The target is a head-to-tail adaptor protein. Its binding site is mostly helical, with a connecting loop, and mixes hydrophobic, acidic and basic side chains. The binder was an antibody Fv, numbered here sequentially along each chain.

Target sequence: MNARDELAKLLFIVDNVGAPDPEHEWEILTRHSPTHTEYVYTMADALITAGYQKPRQVTTEEELDDLPPGSVVLSLSYLGQPSGQRISFQRWADGDWHRGARSGSTHPDNFLPATVLHEPEADK

Starting Fv, the first baseline: VH: EVKLHQSGAELVNPGASVKISCKAPGYKLGLYIIEWVKQRPGHGLEWIGEIFFGSGSTNYNEKFKDKATFTADTSSNTAYMQLSSLTSDDSAVYYCAKFLFAYWGQGTTVTVSS VL: DIELTQSPSSMYASLGERVTITCKASQDIEDLLNWFQQKPGKSPKTLIYHATNLMDGVPSRFSGSGSGQDYSLIISSLEFEDMGIYYCLQGDSDSGTFGGGTKLELK

Structure prediction before any mutation:
């Protein structure tokens, strides 16, 4: 399922949280009432054009290794302890992760799991 | 719990029109469907059709295509069904329902005088 | 058009009895079948969605079964508050069809 389909489905589910099975309701609508779901897709397309993406969680060092230099993540933990505030970490050109502008790198175990804030395009 | 609140009972003359409201709870993007159903005394339940709030797109049972008109006011989370050219056959209890009939309104009785 | 045939149209049962109500579709409806209860003067109340799933707050004595064209609503041990009319509905958004109903009365 592509990002467009996932975003449209998410928009519907959030607005139908009181339903017994909103995910199944979405499946029925996409099969039988495409004129209804077309509107939801129009909203999803508008959000994608504006640059919105579904926030992605990364939980493993392997997942972090897939993020290109320049990527930024947020965590609620540092040094294995809850921080109480969101702390940003950025992958530098050397492939290492840094907290803010600090010159020393930090090991992913100190801030996983994290939410991806920014992921540069890989075509450079 | 989802609660749908419908407008009160109507006593109307033949040939007139009536507009029934169905208020759904919440602050929503309008990405949900309201279904409309007719129940006559001694008859079963009949699907009239549905409206998708955000777009206003509708699907009507062909039997009711010239009888019922659906509208929606997204700002108040209220759906409306207008019944036109009323006859004694239109005397019934009308229900709205949400989430593919998972939740039903309390019903609106329409009585067309003879 | 899909037709739903409910059986029986009415029945009598005693408290504690196992009750079975059936709904037969004219074609395969892929488990898109709901069961509703309606008490006199009240709106319908959904009991079962997608053939087998209980709505929140519905007693566990109710269950749904079946697939394809043949579906059943089962009350494992009838209680006084279970009296009323039961309906099945084939429920997708563009062709909703209701069964004729089953009136359940205390013997």
């Amino acid at each position: 399922m592509n990002a467009r389909d996932e975003l449209a489905k998410l928009l519907f589910i959030v607005d139908n949280v009181g339903a017994p099975d909103p995910e199944h309701e979405w499946e029925i609508l996409t099969r039988h009432s495409p004129t209804h779901t077309e509107y939801v897709y129009t909203m999803a397309d508008a959000l994608i054009t504006a640059g919105y993406q579904k926030p992605r969680q990364v939980t493993t060092e392997e997942e972090l290794d897939d993020l290109p230099p320049g990527s930024v993540v947020l965590s609620l933990s540092y040094l294995g302890q809850p921080s109480g505030q969101r702390i940003s970490f950025q992958r530098w050109a050397d492939g290492d992760w840094h907290r803010g502008a600090r010159s020393g790198s930090t090991h992913p175990d100190n801030f996983l799991p994290a939410t991806v804030l920014h992921e540069p395009e890989a075509d450079k | 719990e989802v609660k749908l609140h419908q407008s009160g009972a109507e006593l109307v003359n033949p040939g007139a029109s009536v507009k029934i409201s169905c208020k759904a709870p919440g602050y929503k993007l309008g990405l949900y469907i309201i279904e409309w159903v007719k129940q006559r005394p001694g008859h079963g339940l009949e699907w009239i059709g549905e409206i998708f709030f955000g777009s206003g797109s509708t699907n009507y049972n062909e039997k009711f295509k010239d009888k019922a008109t659906f509208t929606a006011d997204t700002s108040s989370n209220t759906a409306y069904m207008q019944l036109s050219s009323l006859t004694s056959d239109d005397s019934a209890v009308y229900y709205c329902a949400k989430f593919l009939f998972a939740y039903w309104g309390q019903g609106t009785t329409v009585t067309v005088s003879s | 058009d899909i037709e739903l045939t409910q059986s029986p149209s009415s029945m009598y049962a005693s408290l504690g009895e196992r009750v079975t109500i059936t709904c037969k579709a004219s074609q395969d409806i892929e488990d898109l079948l709901n069961w509703f209860q309606q008490k006199p003067g009240k709106s319908p109340k959904t009991l079962i969605y997608h053939a087998t799933n209980l709505m929140d707050g519905v007693p566990s004595r109710f269950s749904g079964s079946g697939s394809g064209q043949d579906y059943s609503l089962i009350i494992s041990s009838l209680e006084f508050e279970d009296m009323g009319i039961y309906y099945c509905l084939q429920g997708d958004s563009d062709s909703g069809t209701f069964g004729g109903g089953t009136k359940l009365e205390l013997k």

All structures and binding effects described here were predicted by computation, not measured.

## Mutant 1: CDR-H1

Heavy-chain L31->Y/Y32->T underperformed badly in silico. L31 had nestled among target L11, Y39, V40 and M43, whereas Y32 only grazed target D15 and N16. Tyrosine may be too bulky for that hydrophobic cluster, but the mutant could not be placed reliably.

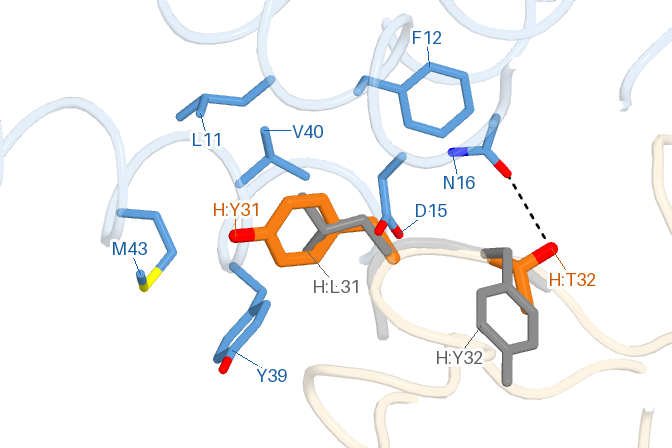
Heavy-chain L31->Y/Y32->T near target L11, D15, Y39 and M43, with old side chains gray, new ones orange and target residues blue. In every panel, a dashed line is a polar contact in that particular model; the text goes by what most predictions agree on, which may be fewer bonds.

## Mutant 2: CDR-H2

Heavy-chain G54->N/S55->M/S57->D was computed to be unfavorable. S55 had rested against target Y39, with G54 nearby, and S57 had hydrogen-bonded to target H36. Larger residues may have crowded this turn, though their positions remained uncertain.

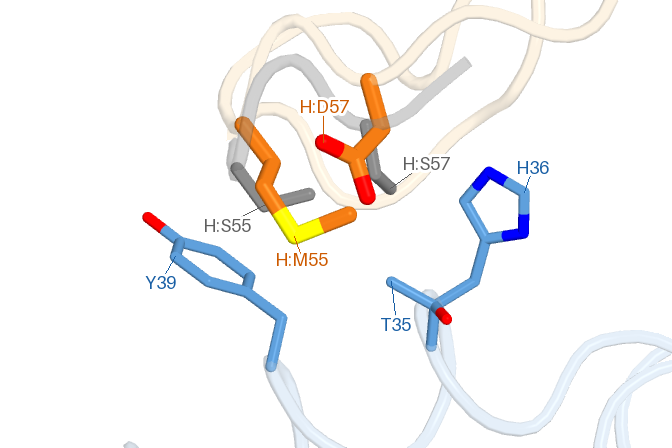
Heavy-chain S55->M/S57->D beside target T35, H36 and Y39.

## Mutant 3: CDR-H1 and CDR-H3

Heavy-chain L31->Y/L100->M/A102->G was inferior by the score. L100 had lain against target E25 and I28, and A102 against target P20. No dependable binding geometry emerged. Tyrosine at position 31 was again a suspect, but was not tested alone.

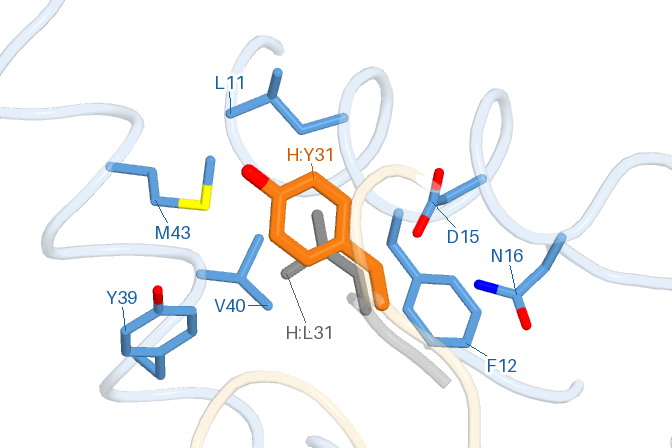
Heavy-chain L31->Y, laid onto the baseline pose, among target L11, Y39, V40 and M43.

## Mutant 4: A methyl and a hydroxyl

With heavy-chain G30->A/F52->Y, the modelled interface deteriorated. The G30 backbone had bonded to target D15, and F52 had leaned on target H36, Y39 and V40. Either spot may lack room for additions, but the predicted complex was too uncertain to tell.

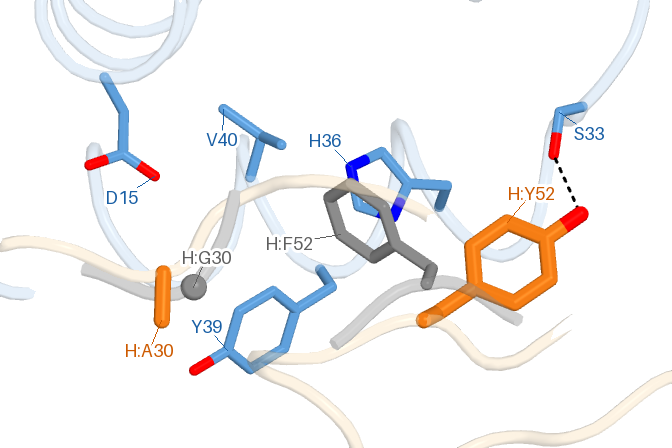
Heavy-chain G30->A/F52->Y with target D15, H36, Y39 and V40.

## Mutant 5: Loops and framework

Heavy-chain L29->K/F52->N with light-chain Y49->F was far inferior by the score. In the baseline, these positions met target D15, the H36/Y39/V40 face and P20, respectively. Losing the heavy-chain ring plausibly cost aromatic packing, although no trustworthy pose was available to check this.

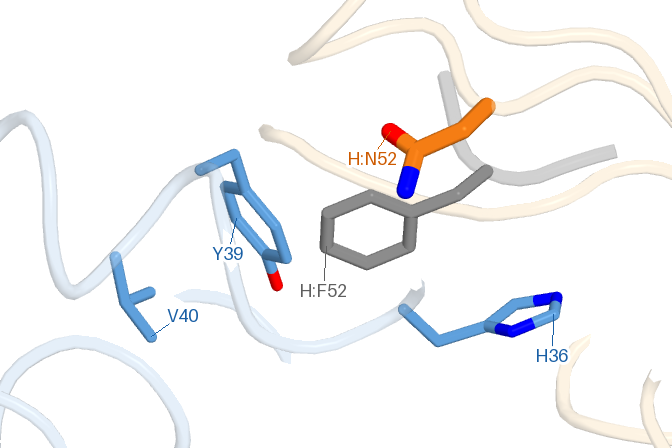
Heavy-chain F52->N facing target H36, Y39 and V40.

## Mutant 6: Added charges

Heavy-chain N59->D/L100->K was computed to be about neutral, and the baseline was kept. D59 lost the hydrogen bond to target H36, while K100 touched target E25 without a salt bridge and left target I28. CDR-H1 also lost contacts with target D15 and L29. These losses do not explain the level result.

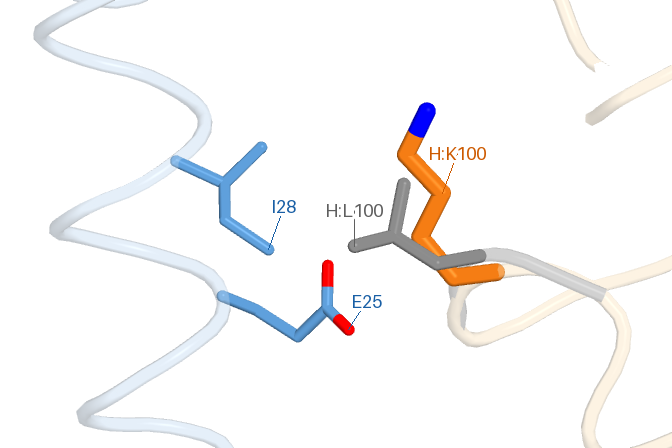
Heavy-chain L100->K beside target E25 and I28.

## Mutant 7: Arginine and glycine

Heavy-chain K28->R/S57->G roughly matched the baseline in silico and was not adopted. Arginine, like lysine, merely brushed target D15. Glycine gave up the serine's hydrogen bond to target H36, suggesting that this bond was dispensable here.

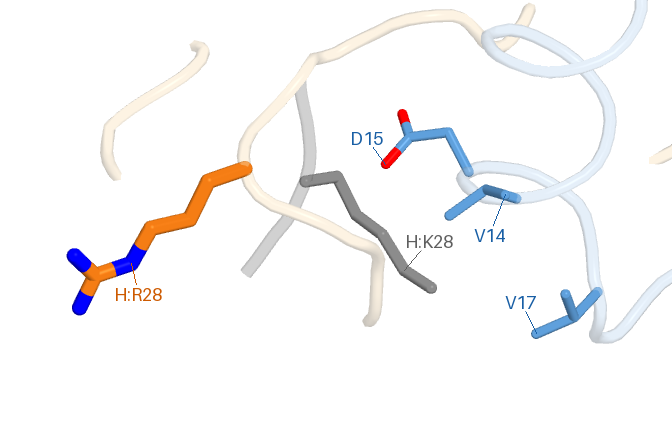
Heavy-chain K28->R near target V14, D15 and V17.

## Mutant 8: Arginine and leucines

Heavy-chain K28->R/G30->L/E50->L underperformed in silico. The G30 backbone had hydrogen-bonded to target D15, and E50 to target H36, a side-chain bond leucine cannot make. The mutant's placement was unresolved, but the earlier tolerance of R28 points toward the leucines.

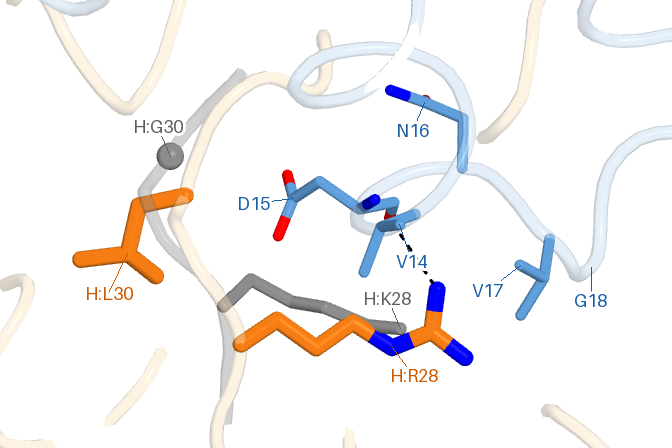
Heavy-chain K28->R/G30->L along target V14, D15 and N16.

## Mutant 9: CDR-L1 and CDR-L3

Light-chain L32->Q/D92->W was about level by the score, so the starting Fv remained the baseline. Q32 kept contact with target I28 and reached target H24. W92 stayed on target H32, adding a backbone hydrogen bond there and contact with target R31. Broader contact thus brought no clear predicted gain.

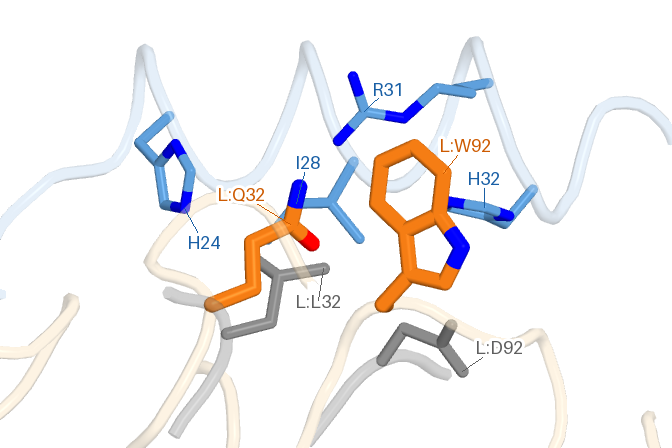
Light-chain L32->Q/D92->W against target H24, I28, R31 and H32.

## Mutant 10: CDR-H3 and the light chain

Heavy-chain F99->H with light-chain L32->E/D94->L greatly outperformed the starting Fv in silico and became the baseline. Heavy-chain H99 kept phenylalanine's contacts with target N16 and A19, left target G18 and hydrogen-bonded to target E25. Light-chain E32 still touched target I28, adding a hydrogen bond to target H24 and a salt bridge with target R31. Light-chain L94 settled on target H32 and S33, where aspartate had hardly reached.

Elsewhere, heavy-chain L31 gained target F12, and heavy-chain Y103 bonded to the target G18 backbone. Giving charged target residues complementary partners probably helped, but no mutation was isolated.

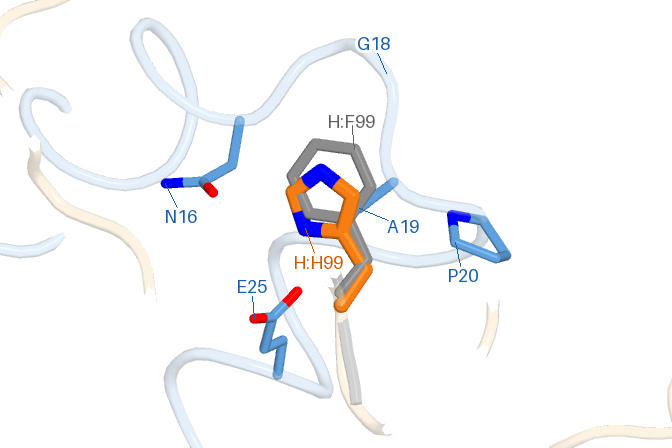
Heavy-chain F99->H among target N16, G18, A19 and E25.

## Mutant 11: Replacing glycines

The modelled interface improved with heavy-chain G30->N and light-chain G91->L, and both were carried into the baseline. N30 retained the backbone bond to target D15, while L91 only skimmed target I28, as glycine had, and H32. The heavy-chain G54 backbone gained a bond to target Y39, and heavy-chain F52 lost target V40. The mutated residues' own contacts leave the gain unexplained.

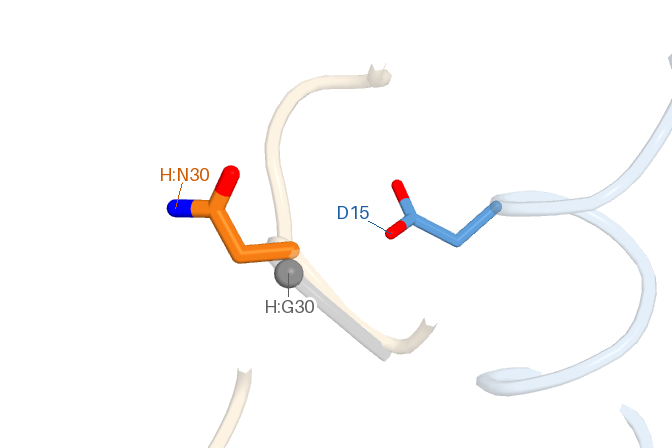
Heavy-chain G30->N next to target D15.

## Mutant 12: CDR-H2 and CDR-H3

Heavy-chain G54->E/Y103->W was inferior to the new baseline by the score. E54 touched target Y39 but lacked glycine's backbone bond to it. W103 lost both the bond to the target G18 backbone and the packing on target P20. Glycine's flexibility and tyrosine's hydroxyl may each help form these bonds.

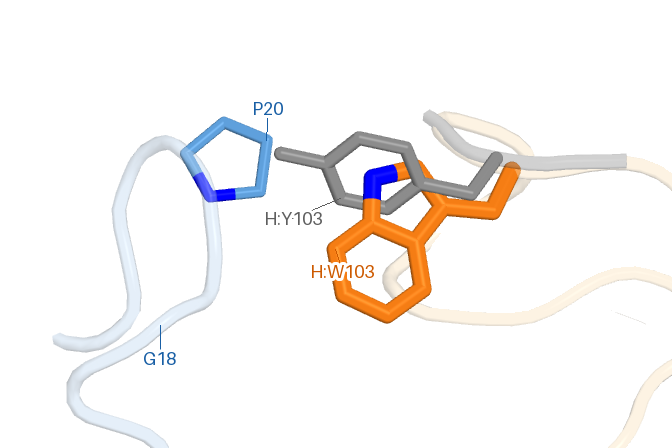
Heavy-chain Y103->W by target G18 and P20.

## Mutant 13: Smaller side chains

Heavy-chain L31->A/Y103->F was computed to be unfavorable. A31 preserved the backbone bonds to target D15 and N16 but could not reach target L11, F12, Y39, V40 or M43. F103, lacking a hydroxyl, lost the bond to target G18. Either the vacated hydrophobic cluster or the missing bond could account for the decline.

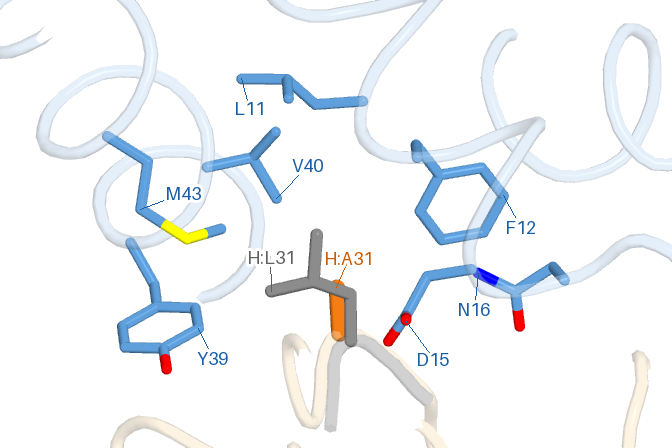
Heavy-chain L31->A amid target L11, F12, Y39, V40 and M43.

## Mutant 14: Aliphatic positions

The modelled interface deteriorated sharply with heavy-chain L29->I/L31->R/A102->M. R31 formed a salt bridge with target D15 and bonded to the target L11 backbone, yet abandoned target F12, Y39 and V40. I29 lost a backbone bond to target D15, and M102 stayed on target P20. The new polar bonds probably could not repay lost packing and a charge placed in nonpolar surroundings.

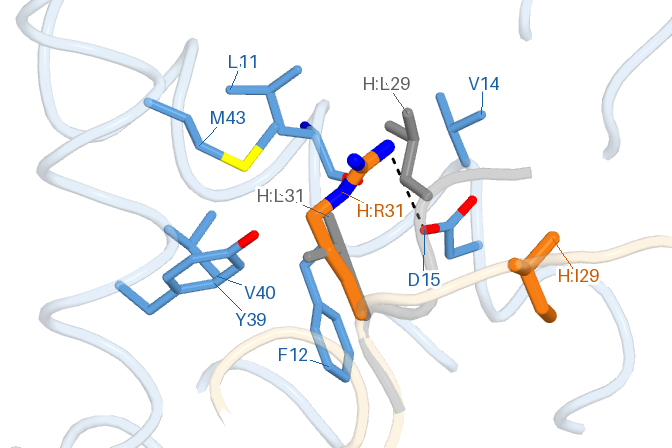
Heavy-chain L29->I/L31->R near target L11, D15 and M43, with the old binder laid onto the new pose.

## Mutant 15: Across the heavy-chain loops

Heavy-chain I33->S/S57->G/H99->F underperformed by a wide margin in silico. S33 lost isoleucine's packing on target L29 and H36, and F99 could not bond to target E25. Hydrogen bonds from heavy-chain positions 50, 57 and 59 to target H36 also vanished. Since S57->G had been tolerated in mutant 7, the other mutations were likelier causes.

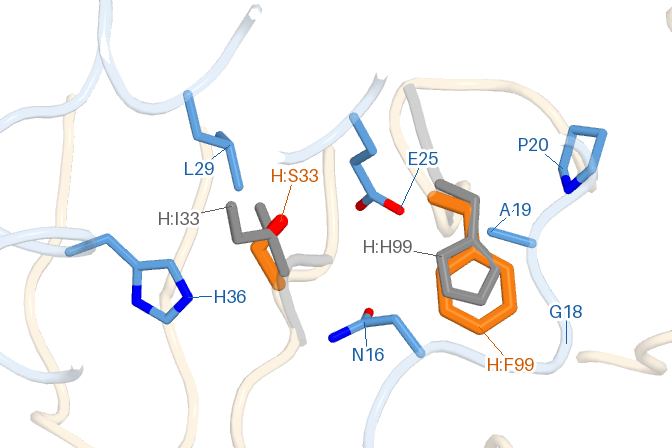
Heavy-chain I33->S/H99->F with target N16, E25, L29 and H36.

## Mutant 16: CDR-H3 and CDR-L1

Heavy-chain H99->N with light-chain E32->V was computed to be strongly unfavorable. Valine cannot reproduce glutamate's bonds to target H24 and R31, and asparagine may be too short to reach target E25 as histidine did. This remains an inference, as no convincing complex was predicted.

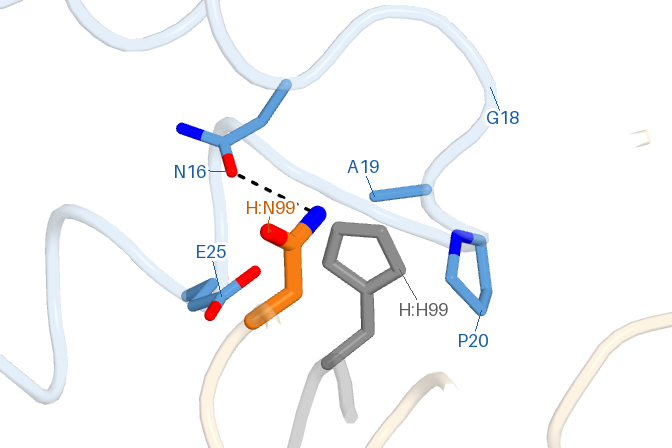
Heavy-chain H99->N near target N16, A19 and E25.

## Mutant 17: CDR-H2 and CDR-L1

Heavy-chain F52->L with light-chain E32->Y was inferior by the score. L52 still met target H36 and Y39. Y32 lay across target H24, I28 and R31 and bonded to target E27, but forfeited the H24 hydrogen bond and R31 salt bridge. Charge pairing may matter more than coverage here, although heavy-chain L31 also lost target F12.

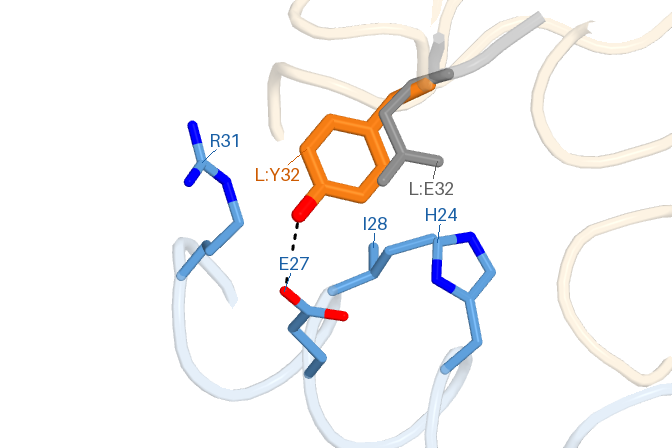
Light-chain E32->Y against target H24, E27, I28 and R31.

## The resulting design

Mutant 11 was the overall best, carrying heavy-chain G30->N/F99->H and light-chain L32->E/G91->L/D94->L. It far outperformed the starting Fv in silico, and its interface was predicted with moderate confidence.

Final Fv: VH: EVKLHQSGAELVNPGASVKISCKAPGYKLNLYIIEWVKQRPGHGLEWIGEIFFGSGSTNYNEKFKDKATFTADTSSNTAYMQLSSLTSDDSAVYYCAKHLFAYWGQGTTVTVSS VL: DIELTQSPSSMYASLGERVTITCKASQDIEDELNWFQQKPGKSPKTLIYHATNLMDGVPSRFSGSGSGQDYSLIISSLEFEDMGIYYCLQLDSLSGTFGGGTKLELK

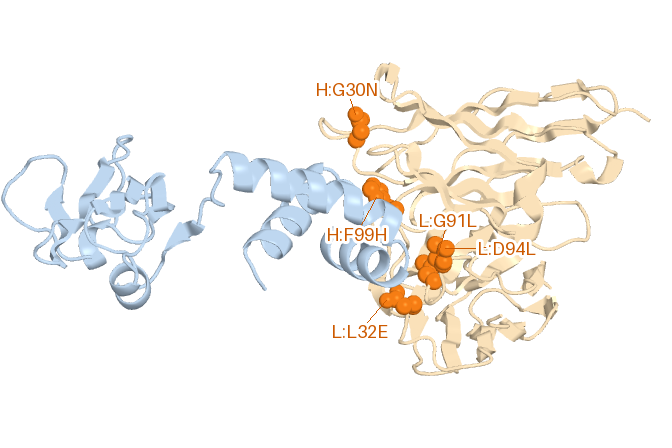
The final complex, with the target pale blue, the binder pale orange and the mutated side chains as orange spheres.

The predictions favored leucine at heavy-chain 31, filling the cluster of target L11, F12, Y39, V40 and M43 while the CDR-H1 backbone bonded to target D15 and N16. They also favored designs with complementary polar partners: histidine at heavy-chain 99 for target E25, glutamate at light-chain 32 for target H24 and R31, and tyrosine at heavy-chain 103 for the target G18 backbone. Around target H36 and Y39, the preferred design kept heavy-chain I33 and F52 for packing, E50 for hydrogen bonding and a small G54.

Because mutations always came in groups, these preferences are inferences. The predictions argued against a tiny, bulky or charged residue at heavy-chain 31, against enlarging the CDR-H2 turn, and against trading well-matched polar bonds for mere bulk.